# Shaping a minibinder for a PAS domain-containing protein

The surface this binder covers is a patchwork of helix, strand and loop, with a hydrophobic middle of leucine, proline and alanine and a rim of threonines, aspartates and arginines. It belongs to a PAS domain-containing protein from Alphaproteobacteria. All structures and binding outcomes here are computed predictions, and none comes from an assay.

Target sequence: MTDGPGASDGSQIQSVELDLTDATYPELARVLAYWHRQRGDRFAPRRADIDPADLVESLARITLSDVFRDAAGEPDFRYRLCGTAICTTHWRDPTHQRPRDMLPPAYGALLHAHYTEAVERRQPMLHLLLLSTRERERSYARLLLPLSEDGTTVTMLMTVDSKQQDDPALRDYFYAVTQGRPDSGDS

Starting binder, 92 residues: SDDDDDDDDVDNEGLTDAEKKEKKELKQTIKTLRKKELDQKLPGSDEFAPILKDLIKRLKTAKGEEIKKIGKEFEEAVERMKEVRRKAKEAQ

Co-folded model of the target and the binder:
């Protein structure tokens, strides 16, 4: 006699910061180069300096978020635009919601931490996100790019996900950890 | 919510897996571009956004070579708009 498997907690969400010169994701490197061209000598370009027609290769995997300050003075974020590939992967359009509220909660917390660090550093950041279960690992990279309307503060963040964001295995992961829990249907 | 675009009305009957993927990726790109154009008006946006809306509508039922034709029309429209915006920036 054996009991069935115990509670599944083989699922993990982790990240690793990558060097901005990492050549593994050439589509992200092209966006980073474009971002540098558009900012010139400023620490970040304005929103108006970014033309989405110049970014069509990655556009479906782009998000744009406003930066605001909460009552305690800490940064927080709200999606202004989410590329449709990202909406597909997460089974919803999170526009107008906060990155910290993305599911599962550990994923939202990770995004909030990454976004906060980008604001504090005032520079681009690149992360590899690792989304594991006992059965498989999935990964994709995310480039975070500050935008500044006043030339001194980060007023928006643009993110660009690598092509692995489109992997059906990633979409299945988010379904399983958020929608496929036992209380959705007969389980 | 109540949006004029409905992703669920796409007709993929008879398409290969490769064609479904191509159509999906193209539709996602055009829709995201249209969302950005409506959010941030740039030189030519009033002309460009309706073109994108038309391409999205046609893509819903596109099959075979029609998918590639729409993709080429999209690329041409993007190149025209980039030229308009480059010239507008040079004039400033």
């Amino acid at each position: 006699m054996t009991d069935g498997p115990g509670a599944s907690d083989g699922s993990q969400i982790q990240s690793v910061e990558l060097d901005l010169t990492d050549a593994t994701y050439p589509e992200l490197a092209r966006v980073l180069a474009y971002w540098h061209r558009q900012r010139g000598d400023r620490f970040a370009p304005r929103r108006a300096d970014i033309d989405p027609a110049d970014l069509v290769e990655s556009l479906a995997r782009i998000t744009l978020s406003d930066v605001f300050r909460d009552a305690a003075g800490e940064p927080d974020f709200r999606y202004r635009l989410c590329g449709t590939a990202i909406c597909t992967t997460h089974w919803r359009d999170p526009t107008h919601q906060r990155p910290r509220d993305m599911l599962p909660p550990a994923y939202g917390a990770l995004l909030h931490a990454h976004y906060t660090e980008a604001v504090e550093r005032r520079q681009p950041m690149l992360h590899l996100l690792l989304l594991s279960t006992r059965e498989r690992e999935r990964s994709y990279a995310r480039l975070l790019l500050p935008l500044s309307e006043d030339g001194t503060t980060v007023t928006m963040l643009m993110t660009v996900d690598s092509k692995q964001q489109d992997d059906p295995a990633l979409r299945d992961y988010f379904y399983a950890v958020t929608q496929g829990r036992p209380d959705s249907g007969d389980s | 919510s109540d949006d004029d675009d409905d992703d669920d009305d796409v007709d993929n009957e008879g398409l290969t897996d490769a064609e479904k993927k191509e159509k999906k990726e193209l539709k996602q790109t055009i829709k995201t571009l249209r969302k950005k154009e409506l959010d941030q008006k740039l030189p030519g946006s009033d002309e460009f956004a309706p073109i994108l809306k038309d391409l999205i509508k046609r893509l819903k039922t596109a099959k075979g070579e029609e998918i590639k034709k729409i993709g080429k029309e999209f690329e041409e429209a993007v190149e025209r708009m980039k030229e308009v915006r480059r010239k507008a920036k040079e004039a400033q």

The binder lays its first helix across the site, with support from its third. Each candidate is built on the current lead, initially the starting design, and compared with it.

## 1. Leu33 to Arg

The binder's Leu33, in the first helix, rests on the target's Pro52 and Leu59. As I read the prediction, arginine here is a loss for binding. No reliable pose emerges, but a long, charged side chain probably suits this nonpolar spot poorly.

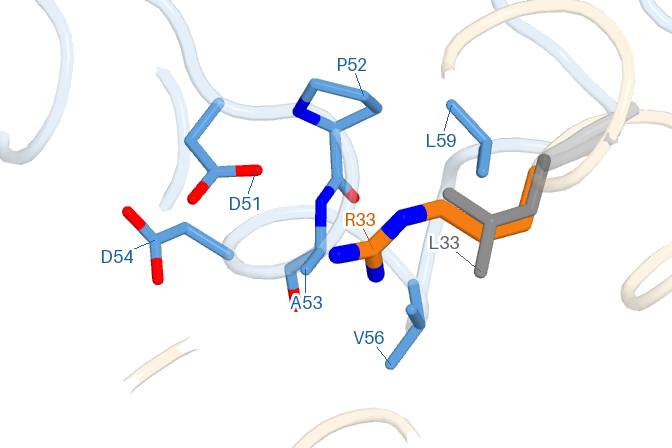
Leu33 to Arg, overlaid on the earlier pose near target Pro52 and Leu59, with the old side chain gray, the new one orange and target residues blue. In every panel, a dashed line is a polar contact in that particular model; only those that persist from model to model count as bonds in the text.

## 2. Lys31 to Arg and Gln40 to Ala

In the first helix, Lys31 grazes target Thr84, while Gln40 lies against target Arg47 and hydrogen-bonds to it. Modelled against the target, this variant gains affinity and becomes the current lead, so both edits carry forward.

Arg31 now packs against Thr84, and Ala40 only brushes Arg47. The added packing or alanine's preference for helices may help, though this pair cannot tell us which.

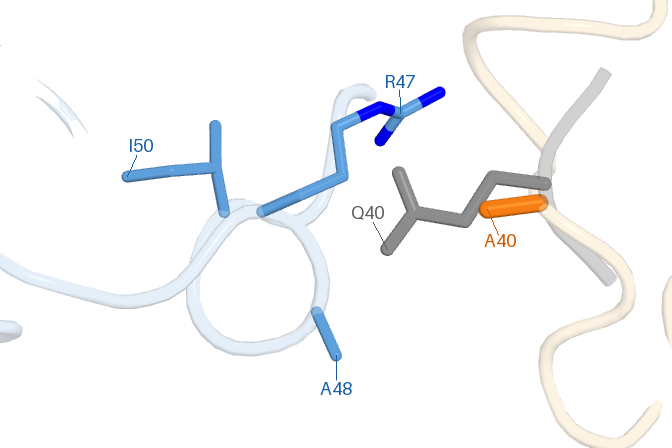
Gln40 to Ala beside target Arg47, Ala48 and Ile50.

## 3. Lys35 to Leu

The first helix's Lys35 hydrogen-bonds to the backbone of target Cys82 and forms a salt bridge with target Asp93. Relative to the current lead, leucine makes the predicted interaction weaker. The pose is uncertain. Leucine can form neither polar link, and presumably nothing in this candidate compensates.

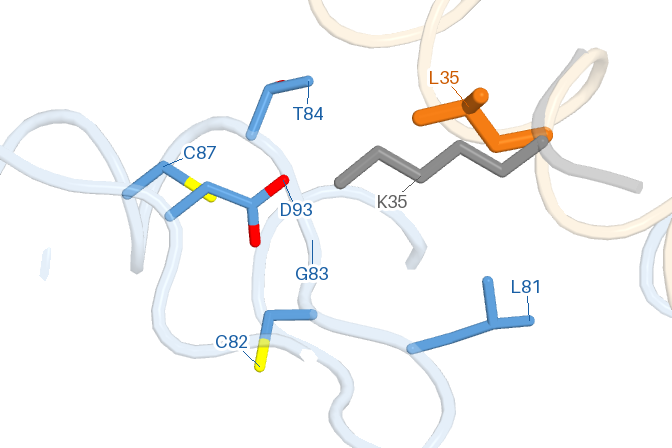
Lys35 to Leu near target Leu81, Cys82 and Asp93.

## 4. Leu33 to Ala and Leu42 to Lys

Leu33 covers target Pro52 and Leu59, and Leu42, in a binder loop, leans on target Asp51. With both edits in place, the binder is predicted to fall far short of the current lead. It finds no dependable placement. Alanine may leave a hydrophobic gap, but the loop edit could also contribute.

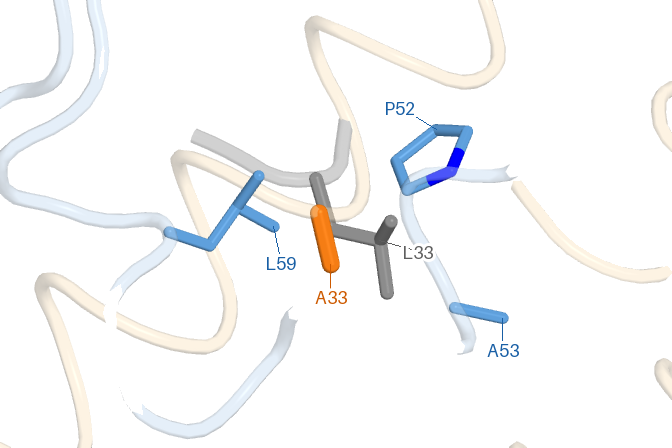
Leu33 to Ala, overlaid on the earlier pose by target Pro52, Ala53 and Leu59.

## 5. Thr29 to Tyr and Phe74 to Trp

Thr29 in the first helix packs against target Val56, which Phe74 in the third helix just reaches. The modelled interaction between the target and this variant suffers badly. With no trustworthy pose, I can only suggest that two enlarged side chains crowd the space around Val56.

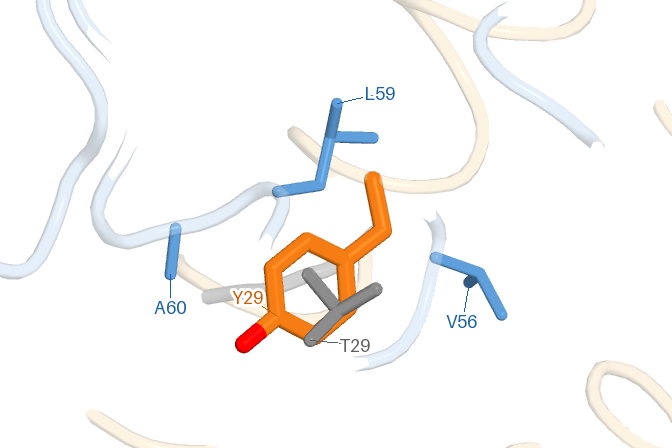
Thr29 to Tyr beside target Val56, Leu59 and Ala60.

## 6. Leu38 to Tyr and Val78 to Leu

The first helix's Leu38 has no lasting contact with the target, while the third helix's Val78 sits on target Ala53 and Val56. The predicted affinity of this pair trails far behind the current lead's. The binding geometry is unresolved. Leucine may be too long for valine's slot, though either edit could be responsible.

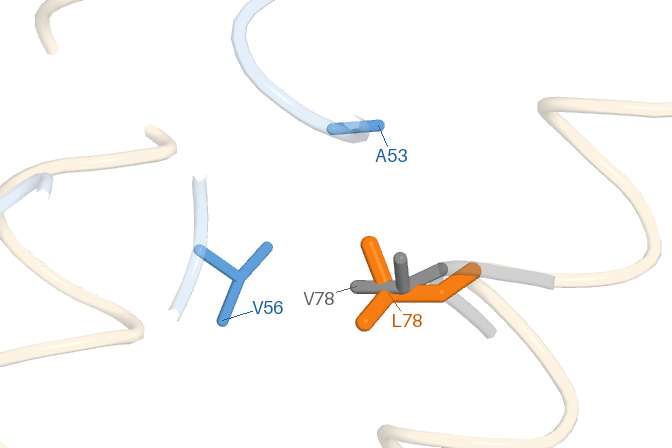
Val78 to Leu next to target Ala53 and Val56.

## 7. Gln28 to Arg and Leu33 to Arg

Gln28, in the first helix, packs against target Thr84 and Ala85 and hydrogen-bonds to Thr88 and, through its own backbone, to Thr84. Leu33 meets target Pro52 and Leu59. To my eye, the prediction is a large loss for binding.

No convincing pose appears. Arg33 is already unfavorable alone, and disturbing the glutamine's contacts probably adds to the cost.

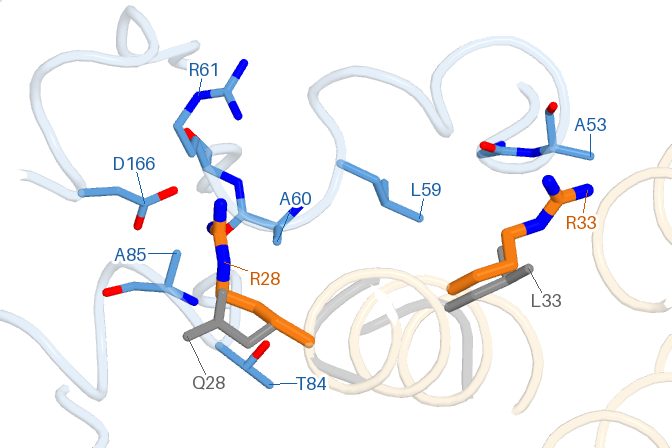
Gln28 to Arg and Leu33 to Arg, overlaid on the earlier pose near target Pro52, Leu59, Thr84 and Ala85.

## 8. Leu38 to Lys

This time the binder's Leu38, which keeps no regular hold on the target, changes alone. Assessed against the target, the variant shows a loss in computed affinity. Its placement is unclear, and the contacts do not explain the result.

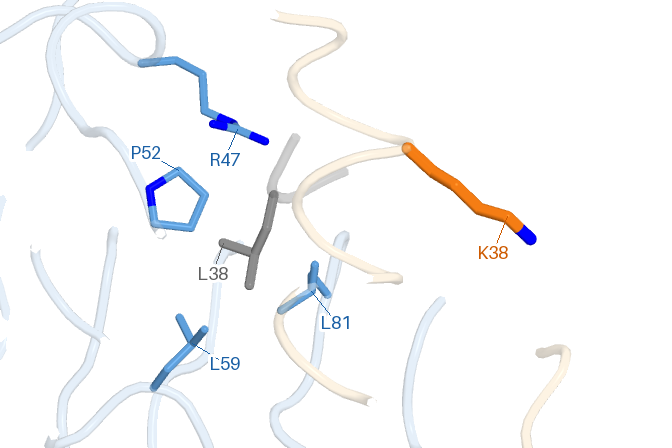
Leu38 to Lys, overlaid on the earlier pose with target Arg47, Pro52, Leu59 and Leu81.

## 9. Ala40 to Gln

The binder's Ala40, in slight contact with target Arg47, returns to glutamine while Arg31 stays. Compared with the current lead, this weakens the predicted interaction.

Gln40 packs against Arg47 without its original hydrogen bond. Meanwhile, binder Leu42 loses its contact with target Asp51, and binder Val78 its contact with target Val56. The reversal isolates a benefit from Ala40, perhaps because a small residue lets the rest of the binder settle closer.

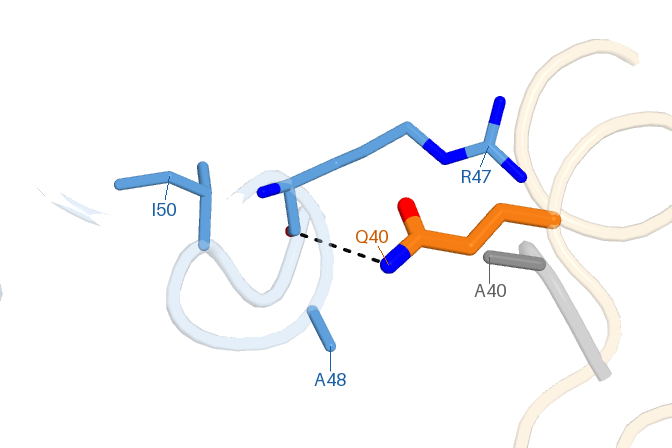
Ala40 to Gln beside target Arg47, Ala48 and Ile50.

## 10. Leu33 to Val and Val78 to Phe

One edit shrinks the side chain on target Pro52 and Leu59, and the other enlarges the one on target Ala53 and Val56. With both in place, the modelled binder greatly underperforms the current lead. No pose is secure. Both replacements are hydrophobic, which suggests that shape matters at one or both positions.

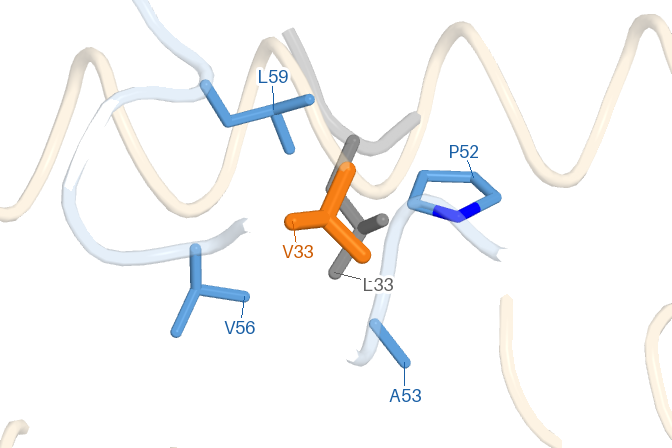
Leu33 to Val, overlaid on the earlier pose near target Pro52, Val56 and Leu59.

## 11. Thr32 to Ser and Lys35 to Leu

Thr32, in the first helix, nestles against target Leu59, Ala60 and Gly83 and hydrogen-bonds to both the backbone and side chain of Thr84. Lys35 links to target Cys82 and Asp93. The predicted interaction with this variant is essentially unaffected, and the current lead stays.

Ser32 keeps only the packing on Leu59 and Ala60, and Leu35 skims target Leu81. Elsewhere, binder Lys36 gains a hydrogen bond to the backbone of target Leu59, while binder Ala40 and Phe74 settle onto target Pro52 and Val56, respectively. Since Leu35 alone is unfavorable, the smaller serine may permit a compensating shift.

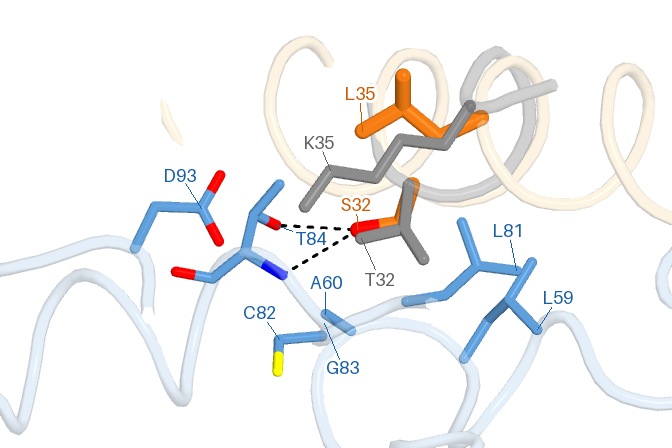
Thr32 to Ser and Lys35 to Leu among target Leu59, Ala60, Leu81, Thr84 and Asp93.

## 12. Gln28 to Leu and Lys35 to Tyr

Gln28 makes polar links to target Thr84 and Thr88, as Lys35 does to target Cys82 and Asp93. The affinity expected from these edits lies far below the current lead's. The pose is unreliable, but giving up polar contacts at both positions is a plausible cause.

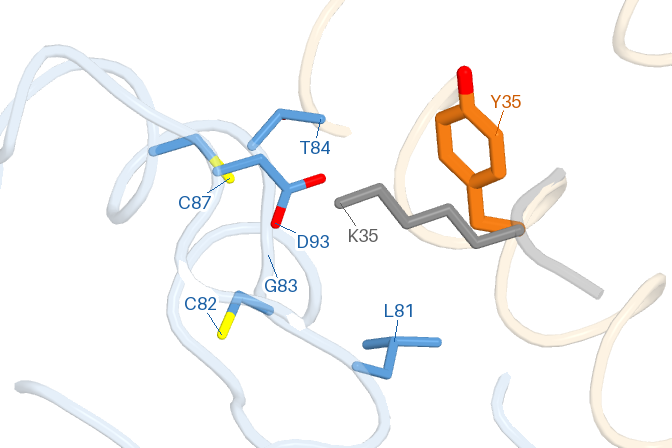
Lys35 to Tyr, overlaid on the earlier pose near target Cys82 and Asp93.

## 13. Leu38 to Gln

The binder's Leu38, without a steady target partner, becomes polar but uncharged. I read this as a predicted loss for binding. There is no clear pose, and again the contacts offer no explanation. Since lysine also loses here, leucine may support the binder's own fold.

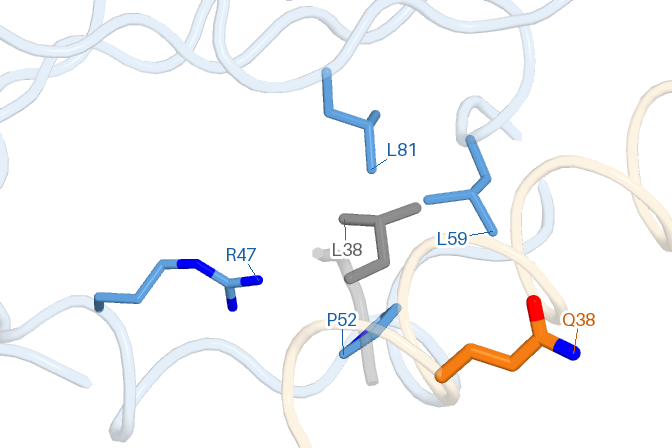
Leu38 to Gln, overlaid on the earlier pose with target Arg47, Pro52, Leu59 and Leu81.

## 14. Thr32 to Val and Leu42 to Tyr

Thr32 hydrogen-bonds to target Thr84, and the loop's Leu42 touches target Asp51. Against the target, this variant shows a steep drop in predicted affinity. It has no well-defined pose. Valine keeps threonine's bulk without its hydroxyl, so it may lose the bonds without freeing room as serine could. The tyrosine's share is unknown.

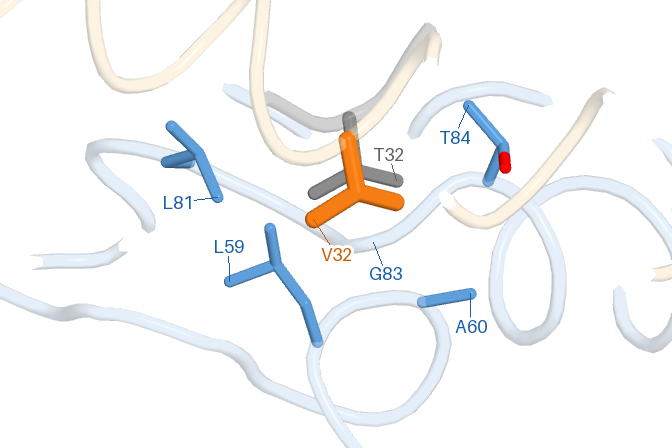
Thr32 to Val, overlaid on the earlier pose by target Leu59, Gly83 and Thr84.

## 15. Gln28 to Asn and Leu38 to Val

Both edits shorten side chains: Gln28 reaches target Thr84, Ala85 and Thr88, while Leu38 has no consistent contact. Relative to the current lead, the computed interaction is much weaker. The pose remains doubtful. Asparagine may fall short of Thr88, and both replacements are poorer helix formers.

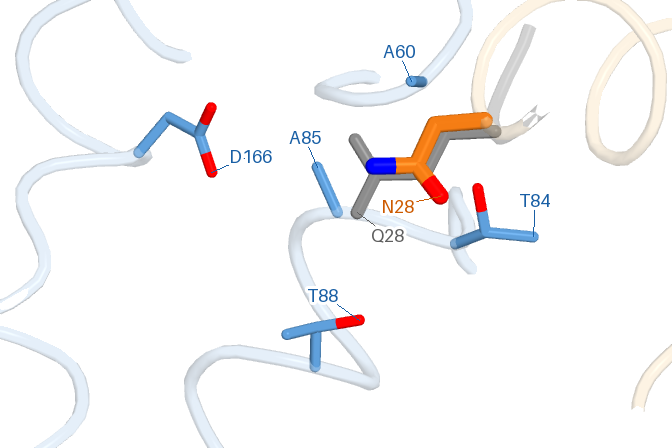
Gln28 to Asn near target Thr84, Ala85 and Thr88.

## 16. Thr32 to Tyr and Lys35 to Gln

Thr32 fits among target Leu59, Ala60, Gly83 and Thr84, and Lys35 engages target Cys82 and Asp93. With these edits, the binder is expected to bind far less well than the current lead. No firm pose results. Tyrosine is probably too bulky for this niche, and neutral glutamine cannot keep the salt bridge.

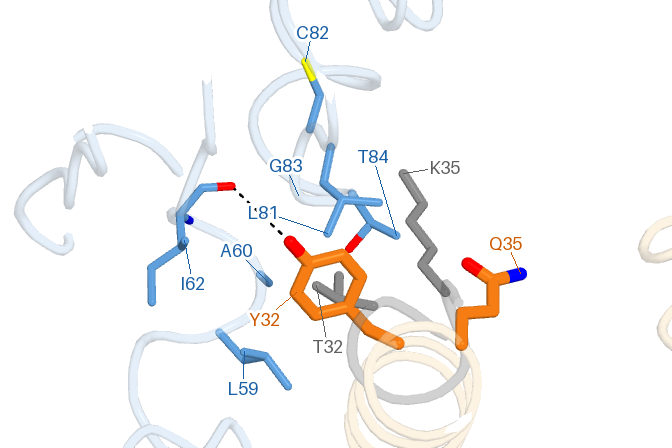
Thr32 to Tyr and Lys35 to Gln among target Leu59, Ala60, Cys82, Gly83 and Thr84.

## 17. Lys36 to Trp

Lys36, in the first helix, touches target Pro52 and Leu81 in the starting design but has no stable contact in the current lead. The predicted interaction with the tryptophan variant benefits greatly, and it becomes the current lead.

Trp36 packs against target Ile50, Pro52, Leu59, Leu64 and Leu81. Its broad ring likely fills a hydrophobic pocket that lysine uses poorly. Binder Leu42 shifts from target Asp51 to Pro52, and binder Gln28 loses its backbone hydrogen bond to target Thr84.

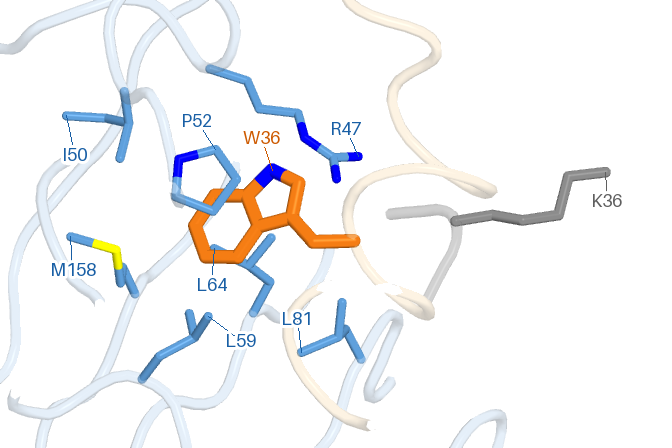
Lys36 to Trp, with the old binder overlaid on the new pose, among target Ile50, Pro52, Leu59, Leu64 and Leu81.

## What this target wants

The best design carries Lys31 to Arg, Gln40 to Ala and Lys36 to Trp. It is predicted to bind far better than the start, with a confidently modelled interface.

Final sequence: SDDDDDDDDVDNEGLTDAEKKEKKELKQTIRTLRKWELDAKLPGSDEFAPILKDLIKRLKTAKGEEIKKIGKEFEEAVERMKEVRRKAKEAQ

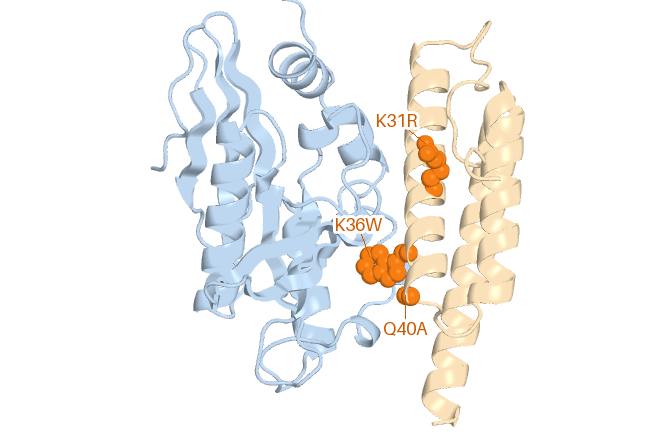
The final complex, with the target pale blue, the binder pale orange and side chains that differ from the start as orange spheres.

The predictions favor a hydrophobic center on the binder: tryptophan at 36 reaching target Leu64 and Leu81, and leucine at 33 over target Pro52 and Leu59. Around it, they favor polar partners, with Gln28 bonding to target Thr88, Thr32 to target Thr84, and Lys35 to target Cys82 and Asp93. Ser32 with Leu35 is a roughly equal alternative. At the rim, the final model has salt bridges from binder Asp39 to target Arg47 and Arg80, and from binder Arg85 to target Asp51, though no edit tests them.

The predictions also prefer alanine to glutamine at 40, while Arg31's own contribution is unsettled. They argue against arginine at 33 and against polar replacements for Leu38, despite its lack of steady target contact. Extra bulk at 29, 32, 74 and 78 and smaller residues at 33 look unfavorable too, although that evidence comes only from paired edits.